Designing a minibinder against a Sphingomonadales acyltransferase

The binder covers a helical surface of an acyltransferase from Sphingomonadales, where leucines, an alanine and aromatic side chains lie among positively charged arginines. The binder is a helical protein of 67 residues, and the target sequence may represent a single domain of the enzyme.

Target sequence: MSMPTELSVPKRGLRQRLRYAFQKRFWGLDIDPSAYIALDAYIDRTNPRGIHIASDCYIAMGAIVLSHDMTRGIRPHTRIGKGAVIGARAVIMPGVTVGEYAHVMPGAVVLRDVPEGGRVAGNPAKILAEDS

Starting binder: PSPEYIRALKREGRRLYREARRLAAGHMDEEMDRVFDLAQESIDTDDEDNLREAIMVLRYMVRHFSQ

This is the structural model for those sequences.
Amino acid sequence: MSMPTELSVPKRGLRQRLRYAFQKRFWGLDIDPSAYIALDAYIDRTNPRGIHIASDCYIAMGAIVLSHDMTRGIRPHTRIGKGAVIGARAVIMPGVTVGEYAHVMPGAVVLRDVPEGGRVAGNPAKILAEDS
Amino acid sequence: PSPEYIRALKREGRRLYREARRLAAGHMDEEMDRVFDLAQESIDTDDEDNLREAIMVLRYMVRHFSQ
Repeated sequence: MSMPTELSVPKRGLRQRLRYAFQKRFWGLDIDPSAYIALDAYIDRTNPRGIHIASDCYIAMGAIVLSHDMTRGIRPHTRIGKGAVIGARAVIMPGVTVGEYAHVMPGAVVLRDVPEGGRVAGNPAKILAEDS
Repeated sequence: PSPEYIRALKREGRRLYREARRLAAGHMDEEMDRVFDLAQESIDTDDEDNLREAIMVLRYMVRHFSQ
């Protein structure tokens, strides 16, 4: 799959842009206005201060980004780096940092940090070997 | 939706925008400016979904700053 960056981040509808600006200002969700988040993606609002979504990210349909961990009694900070792509129905577990321009493949369940530019897949997600 | 319904949504949106802006005057910052800018842009469309989202956001703001 080619990166969304060749098509640029898909343009968000005005409804999405308003909703995210409102959520940021009133609920403290740290979501950059340039990020594209599919309408049916789930961004965990139980600990909204723990959500950090940087510029130019693409979060696809049905993806889940979590920021609370009741089992450990902590408020982890989950970070999606600039330009990262979170594939359809992928799950980002609480406290994970997805590095800049990383690619989380569809359906991946990400338990650990993804390095900058890293590609991960599966459940649990593992770093994919580079093609060459 | 009928043109009359869209006009009613726009009228309500503009009313709420003015009220929310008045109530929020002491709370303005760059992020609040962004919310108001996008709400205004949404009211300026003929799109029912944009209009209803703006109304919902502005109603929340009126309630929020009235308490």

At the start, the binder's second and third helices lie across target Leu14, Leu18, Ala21, Phe22 and Phe26, while its acidic side chains pair with target Arg15, Arg17, Arg19, Lys24 and Arg25. Every structure and every verdict on binding here is computed, not measured. Each variant is made from and compared with the reference, the best design so far, which is initially the starting binder.

1. What does Y5E+E31G+R34E do? Result: It is predicted to be tolerated, leaving the reference unchanged. In helix 2, binder Gly31 gives up a salt bridge to target Lys24, while Glu34 rests on target Ala21 and removes a positive charge from beside target Arg17. Binder His27 loses its backbone hydrogen bond to target Arg25, and binder Glu41 its salt bridge to target Arg17. Reduced repulsion may offset these losses. Binder position 5 has no lasting contact either way.

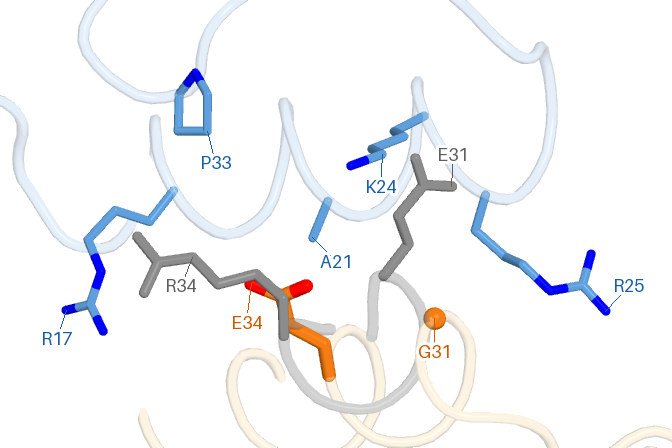
E31G+R34E near target Arg17, Ala21, Lys24 and Arg25, with old side chains gray, new ones orange and target residues blue. Here and below, any dashes link polar atoms that lie close in one sampled model; some don't hold up in repeat predictions, and the text doesn't count them.

2. How does L38N+E53P+F65W fare? Result: The combination is predicted to be severely damaging and is dropped. In the reference, binder Leu38 lies against target Arg17 and Leu18, Glu53 pairs with target Arg15 and Arg19, and Phe65 meets target Phe26. The variant cannot be placed reliably, so its contacts are unknown. A polar asparagine in a nonpolar contact and a proline within helix 3 are both plausible causes.

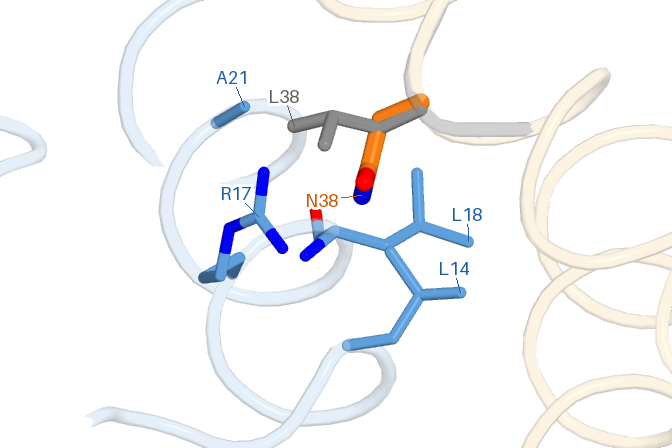
L38N, overlaid on the earlier design's pose, with target Leu14, Arg17, Leu18 and Ala21.

3. What follows from A54V+M61F+H64R in helix 3? Result: These edits are predicted to be highly damaging, and the reference stays. Binder Ala54 originally grazes target Leu18, while Met61 and His64 lean on target Phe26. No dependable arrangement emerges afterward. Valine and phenylalanine may crowd the interface, and arginine brings positive charge to an already basic surface, but their effects cannot be separated.

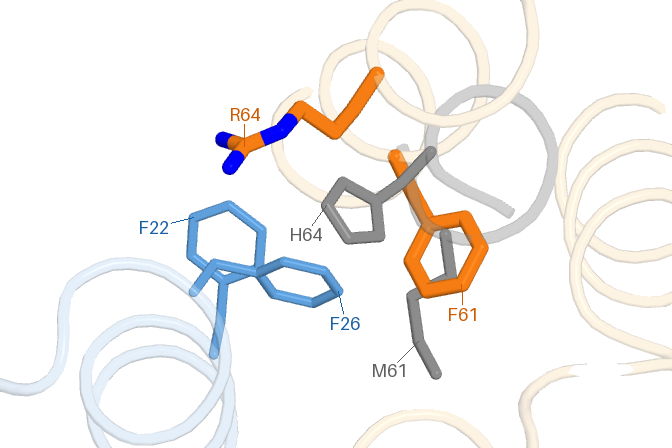
M61F+H64R beside target Phe22 and Phe26.

4. Does S42A+F65M make a difference? Result: The pair is predicted to be neutral and is not kept. Binder Ala42 touches target Leu14 as serine does, suggesting that the hydroxyl is dispensable. Binder Met65 does not maintain phenylalanine's contact with target Phe26, and the hydrogen bond from binder His27 disappears, while binder Glu53 gains contact with target Leu18.

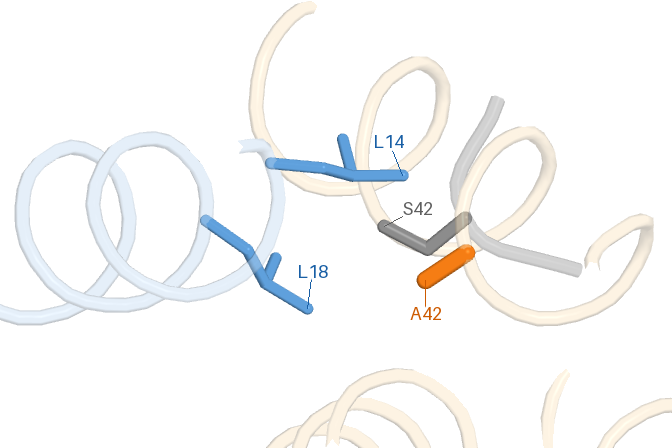
S42A with target Leu14 and Leu18.

5. What happens with M32L+R59E? Result: Both edits together are predicted to be tolerated, without displacing the reference. Binder Leu32 keeps methionine's contact with target Phe26 but not with target Arg25, which also loses its hydrogen bond to binder His27. Another nonpolar side chain apparently suffices here. Binder position 59 has no stable target partner with either charge.

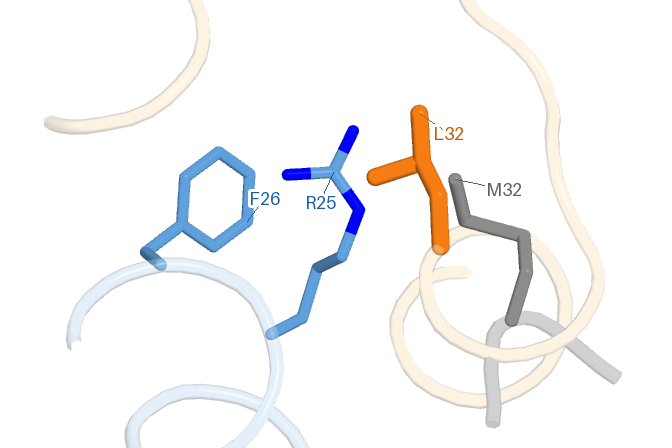
M32L next to target Arg25 and Phe26.

6. How does the design respond to E31R+V35I+A39L? Result: The predicted effect is neutral, so the reference stands. Binder Ile35 extends valine's contact with target Ala21 to Phe22, Arg25 and Phe26, and binder Leu39 settles against target Leu18, which alanine only brushes. Binder Arg31 turns a salt bridge with target Lys24 into a meeting of like charges, although binder Arg34 no longer sits near target Arg17. Added packing and lost attraction may cancel.

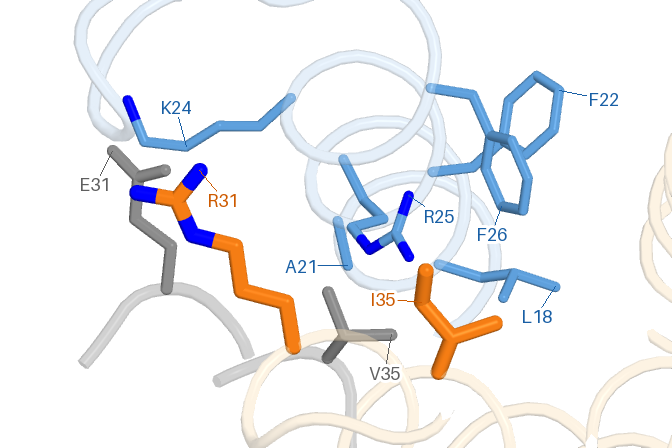
E31R+V35I among target Ala21, Phe22, Lys24, Arg25 and Phe26.

7. What comes of introducing two lysines, D29K+H64K? Result: This variant is predicted to be damaging and is set aside. In the binder's loop, Lys29 forfeits aspartate's salt bridge to target Arg25, and the His27 hydrogen bond goes too. Binder Lys64 lacks histidine's contact with target Phe26. New contacts from binder Arg34 to target Ala21 and binder Glu53 to target Leu18 seem insufficient to make up for loosening this end of the interface.

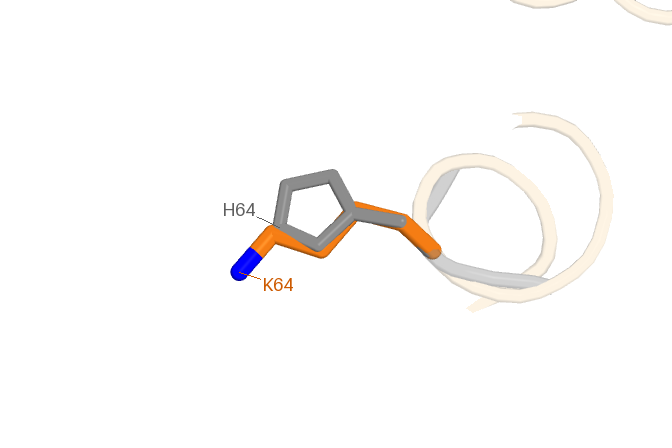
H64K, with the old binder overlaid on the new pose and no target residue close enough to draw.

8. What does E31G+R34E do without the edit at position 5? Result: It is predicted to be tolerated and is not carried forward. As in variant 1, binder Glu34 meets target Ala21, and the salt bridges to target Lys24 and Arg17 are lost, although binder His27 now keeps its hydrogen bond. The matching outcomes suggest that neither Y5E nor that bond matters much.

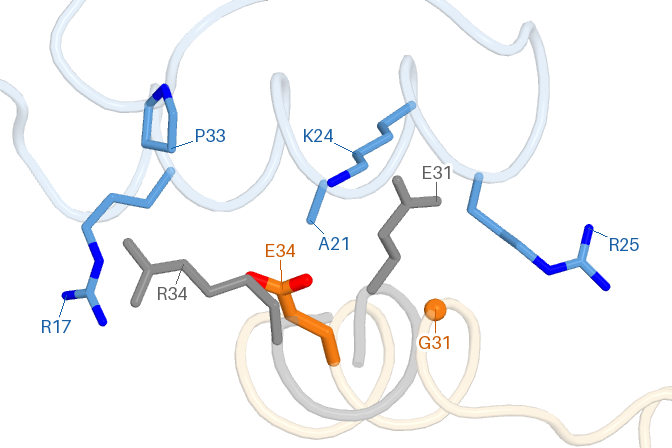
E31G+R34E with target Arg17, Ala21, Lys24 and Arg25.

9. Where does L38A+E53N+F65T lead? Result: Predicted to be severely damaging, it is discarded. The binder has no trustworthy placement. Alanine probably covers target Leu18 less well than leucine, asparagine cannot replace glutamate's salt bridges to target Arg15 and Arg19, and threonine offers target Phe26 less surface than phenylalanine. Since variant 4 tolerates losing that last contact, the first two edits are the likelier causes.

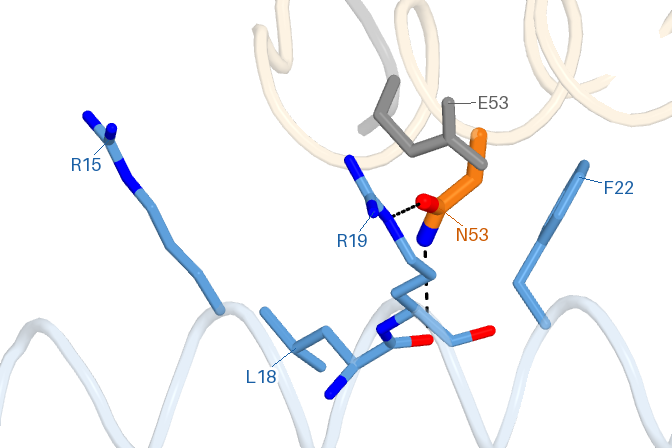
E53N near target Arg15, Leu18, Arg19 and Phe22.

10. How does D29K+R34E+F65M compare? Result: It is predicted to be advantageous and becomes the reference. Binder Lys29 again gives up the salt bridge to target Arg25, but binder Glu34 now supplies one and touches target Ala21, replacing an arginine that sits near target Arg17. This handover may explain the contrast with variant 7. Binder Met65 retains contact with target Phe26, binder Val35 reaches target Arg25, and binder Tyr60 gains contact with target Trp27 and a hydrogen bond to target Arg45. Binder His27 and Glu31 lose their bonds to target Arg25 and Lys24, respectively. Each edit has appeared before without a gain, so the benefit seems to depend on the combination.

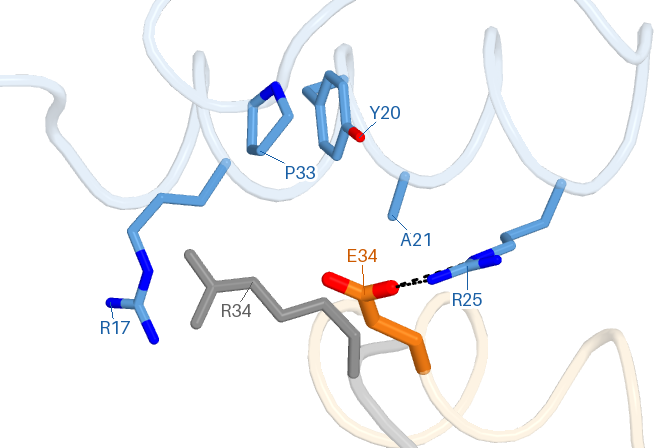
R34E with target Arg17, Tyr20, Ala21 and Arg25.

11. What is the effect of E34R+E53Q+A54M? Result: The set is predicted to be strongly damaging, and variant 10 remains the reference. The edits remove the binder charges that pair with target Arg25, Arg15 and Arg19, and put a long methionine where alanine just reaches target Leu18. Lost attraction and crowding are reasonable guesses, though the modelled complex is too uncertain to confirm either.

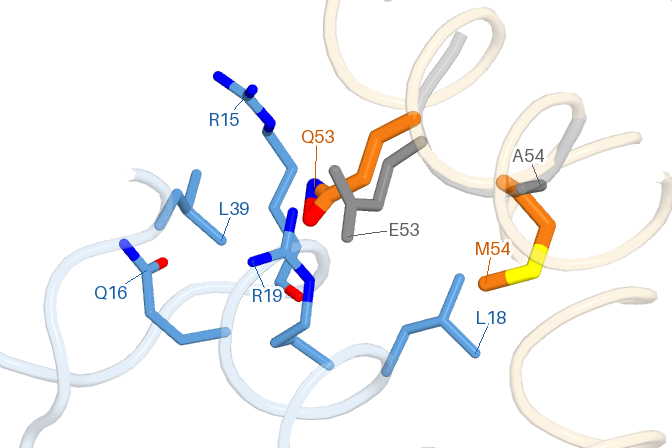
E53Q+A54M, overlaid on the earlier design's pose, near target Arg15, Leu18 and Arg19.

12. What about L38P+A39R+S42D in helix 2? Result: This is predicted to be very damaging and is not adopted. In the reference, these binder positions face target Leu14, Arg17 and Leu18, but the variant finds no convincing position on the target. Proline may distort the helix, while arginine and aspartate would be costly to bury against leucines.

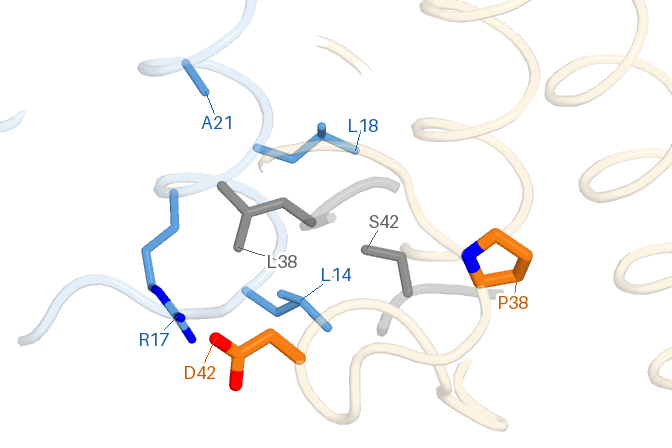
L38P+S42D, overlaid on the earlier design's pose, with target Leu14, Arg17, Leu18 and Ala21.

13. How does E34N+E53D+H64F turn out? Result: The reference holds, as the edits are predicted to be severely damaging. No reliable contacts can be read. Binder Asn34 lacks the charge that pairs with target Arg25, and Phe64 changes the ring facing target Phe26. Binder Asp53 stays acidic but is shorter, so it may struggle to span target Arg15, Leu18 and Arg19 as glutamate does.

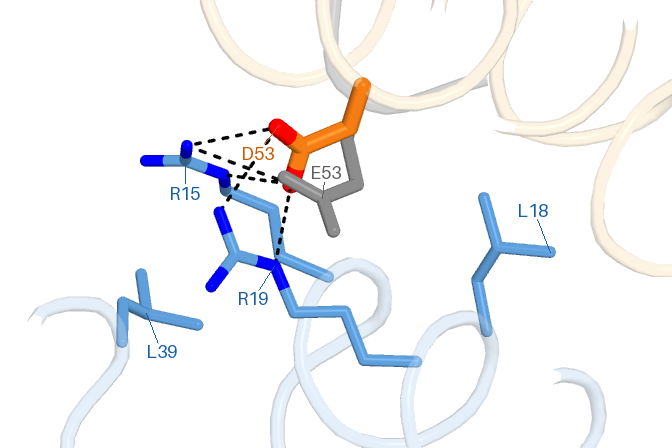
E53D beside target Arg15, Leu18 and Arg19.

14. What do the aromatic edits L38W+A54W+Y60F bring? Result: They are predicted to be highly damaging and are left behind. The binder's placement becomes uncertain. Its positions 38 and 54 both border target Leu18, where two tryptophans may not fit, and binder Phe60 lacks the hydroxyl that tyrosine can offer target Arg45.

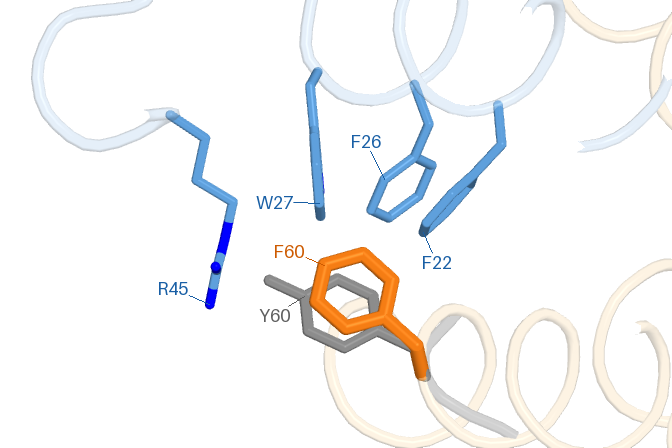
Y60F, overlaid on the earlier design's pose, with target Phe22, Phe26, Trp27 and Arg45.

15. What changes with S42A+Y60A+H64K? Result: This variant is predicted to be advantageous and takes over as the reference. Binder Ala60 keeps contact with target Phe22 but gives up tyrosine's contacts with target Phe26, Trp27 and Arg45. Binder Lys64 lies along both target Phe26 and Trp27, whereas histidine meets only the former. Removing tyrosine may make room for lysine's hydrocarbon chain, which finds no partner in variant 7. Binder Ala42 still touches target Leu14, binder Val35 gains target Phe22, and binder Met32 leaves target Arg25.

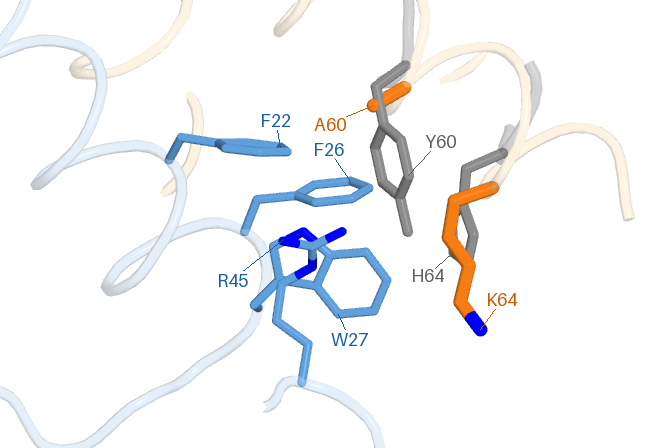
Y60A+H64K with target Phe22, Phe26, Trp27 and Arg45.

16. How does E30P+M56G fare? Result: The pair is predicted to be advantageous and is carried forward. Binder position 30 makes no lasting contact before or after, and Gly56 loses methionine's faint touch on target Arg19. Binder Asn50 also leaves target Leu14, and binder Glu53 loses its salt bridge to target Arg15. The contacts do not explain the gain.

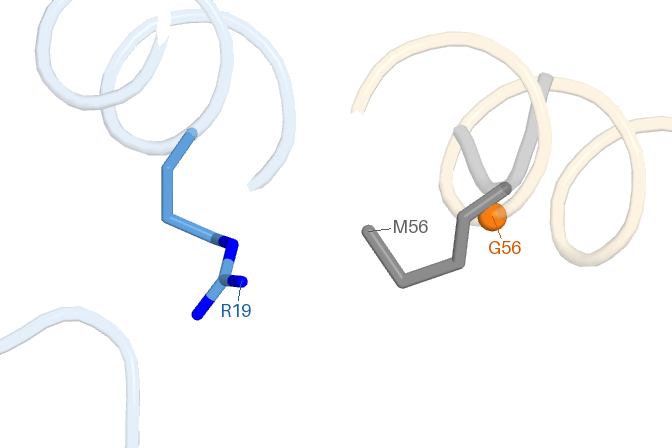
M56G near target Arg19.

Variant 16 is the best design overall, with a confidently modelled interface and predicted binding far better than at the start. It carries D29K+E30P+R34E+S42A+M56G+Y60A+H64K+F65M.

Final binder: PSPEYIRALKREGRRLYREARRLAAGHMKPEMDEVFDLAQEAIDTDDEDNLREAIGVLRAMVRKMSQ

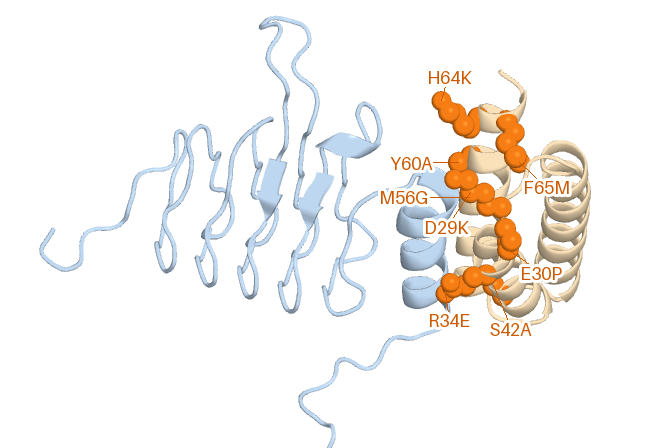
The whole final complex, with the target pale blue, the binder pale orange and side chains that differ from the start as orange spheres.

The predictions favor a nonpolar binder face bordered by acidic side chains. Binder Leu38 and Val57 cover target Leu18, while a small residue at binder position 42 meets target Leu14. Binder Val35, Val57, Ala60 and Met61 surround target Phe22. Binder Met32, Met61, Lys64 and Met65 gather around target Phe26, with the lysine also reaching target Trp27. Along the edges, glutamates at binder positions 34, 41 and 53 pair with target Arg25, Arg17 and Arg19, respectively.

The predictions also favor keeping binder Leu38, Glu53 and the small Ala54. Every severely damaging variant changes at least one of them, although always alongside other edits. They argue against prolines at those contact positions, charged or very bulky replacements facing the target's leucines, and leaving target Arg25 without an acidic partner.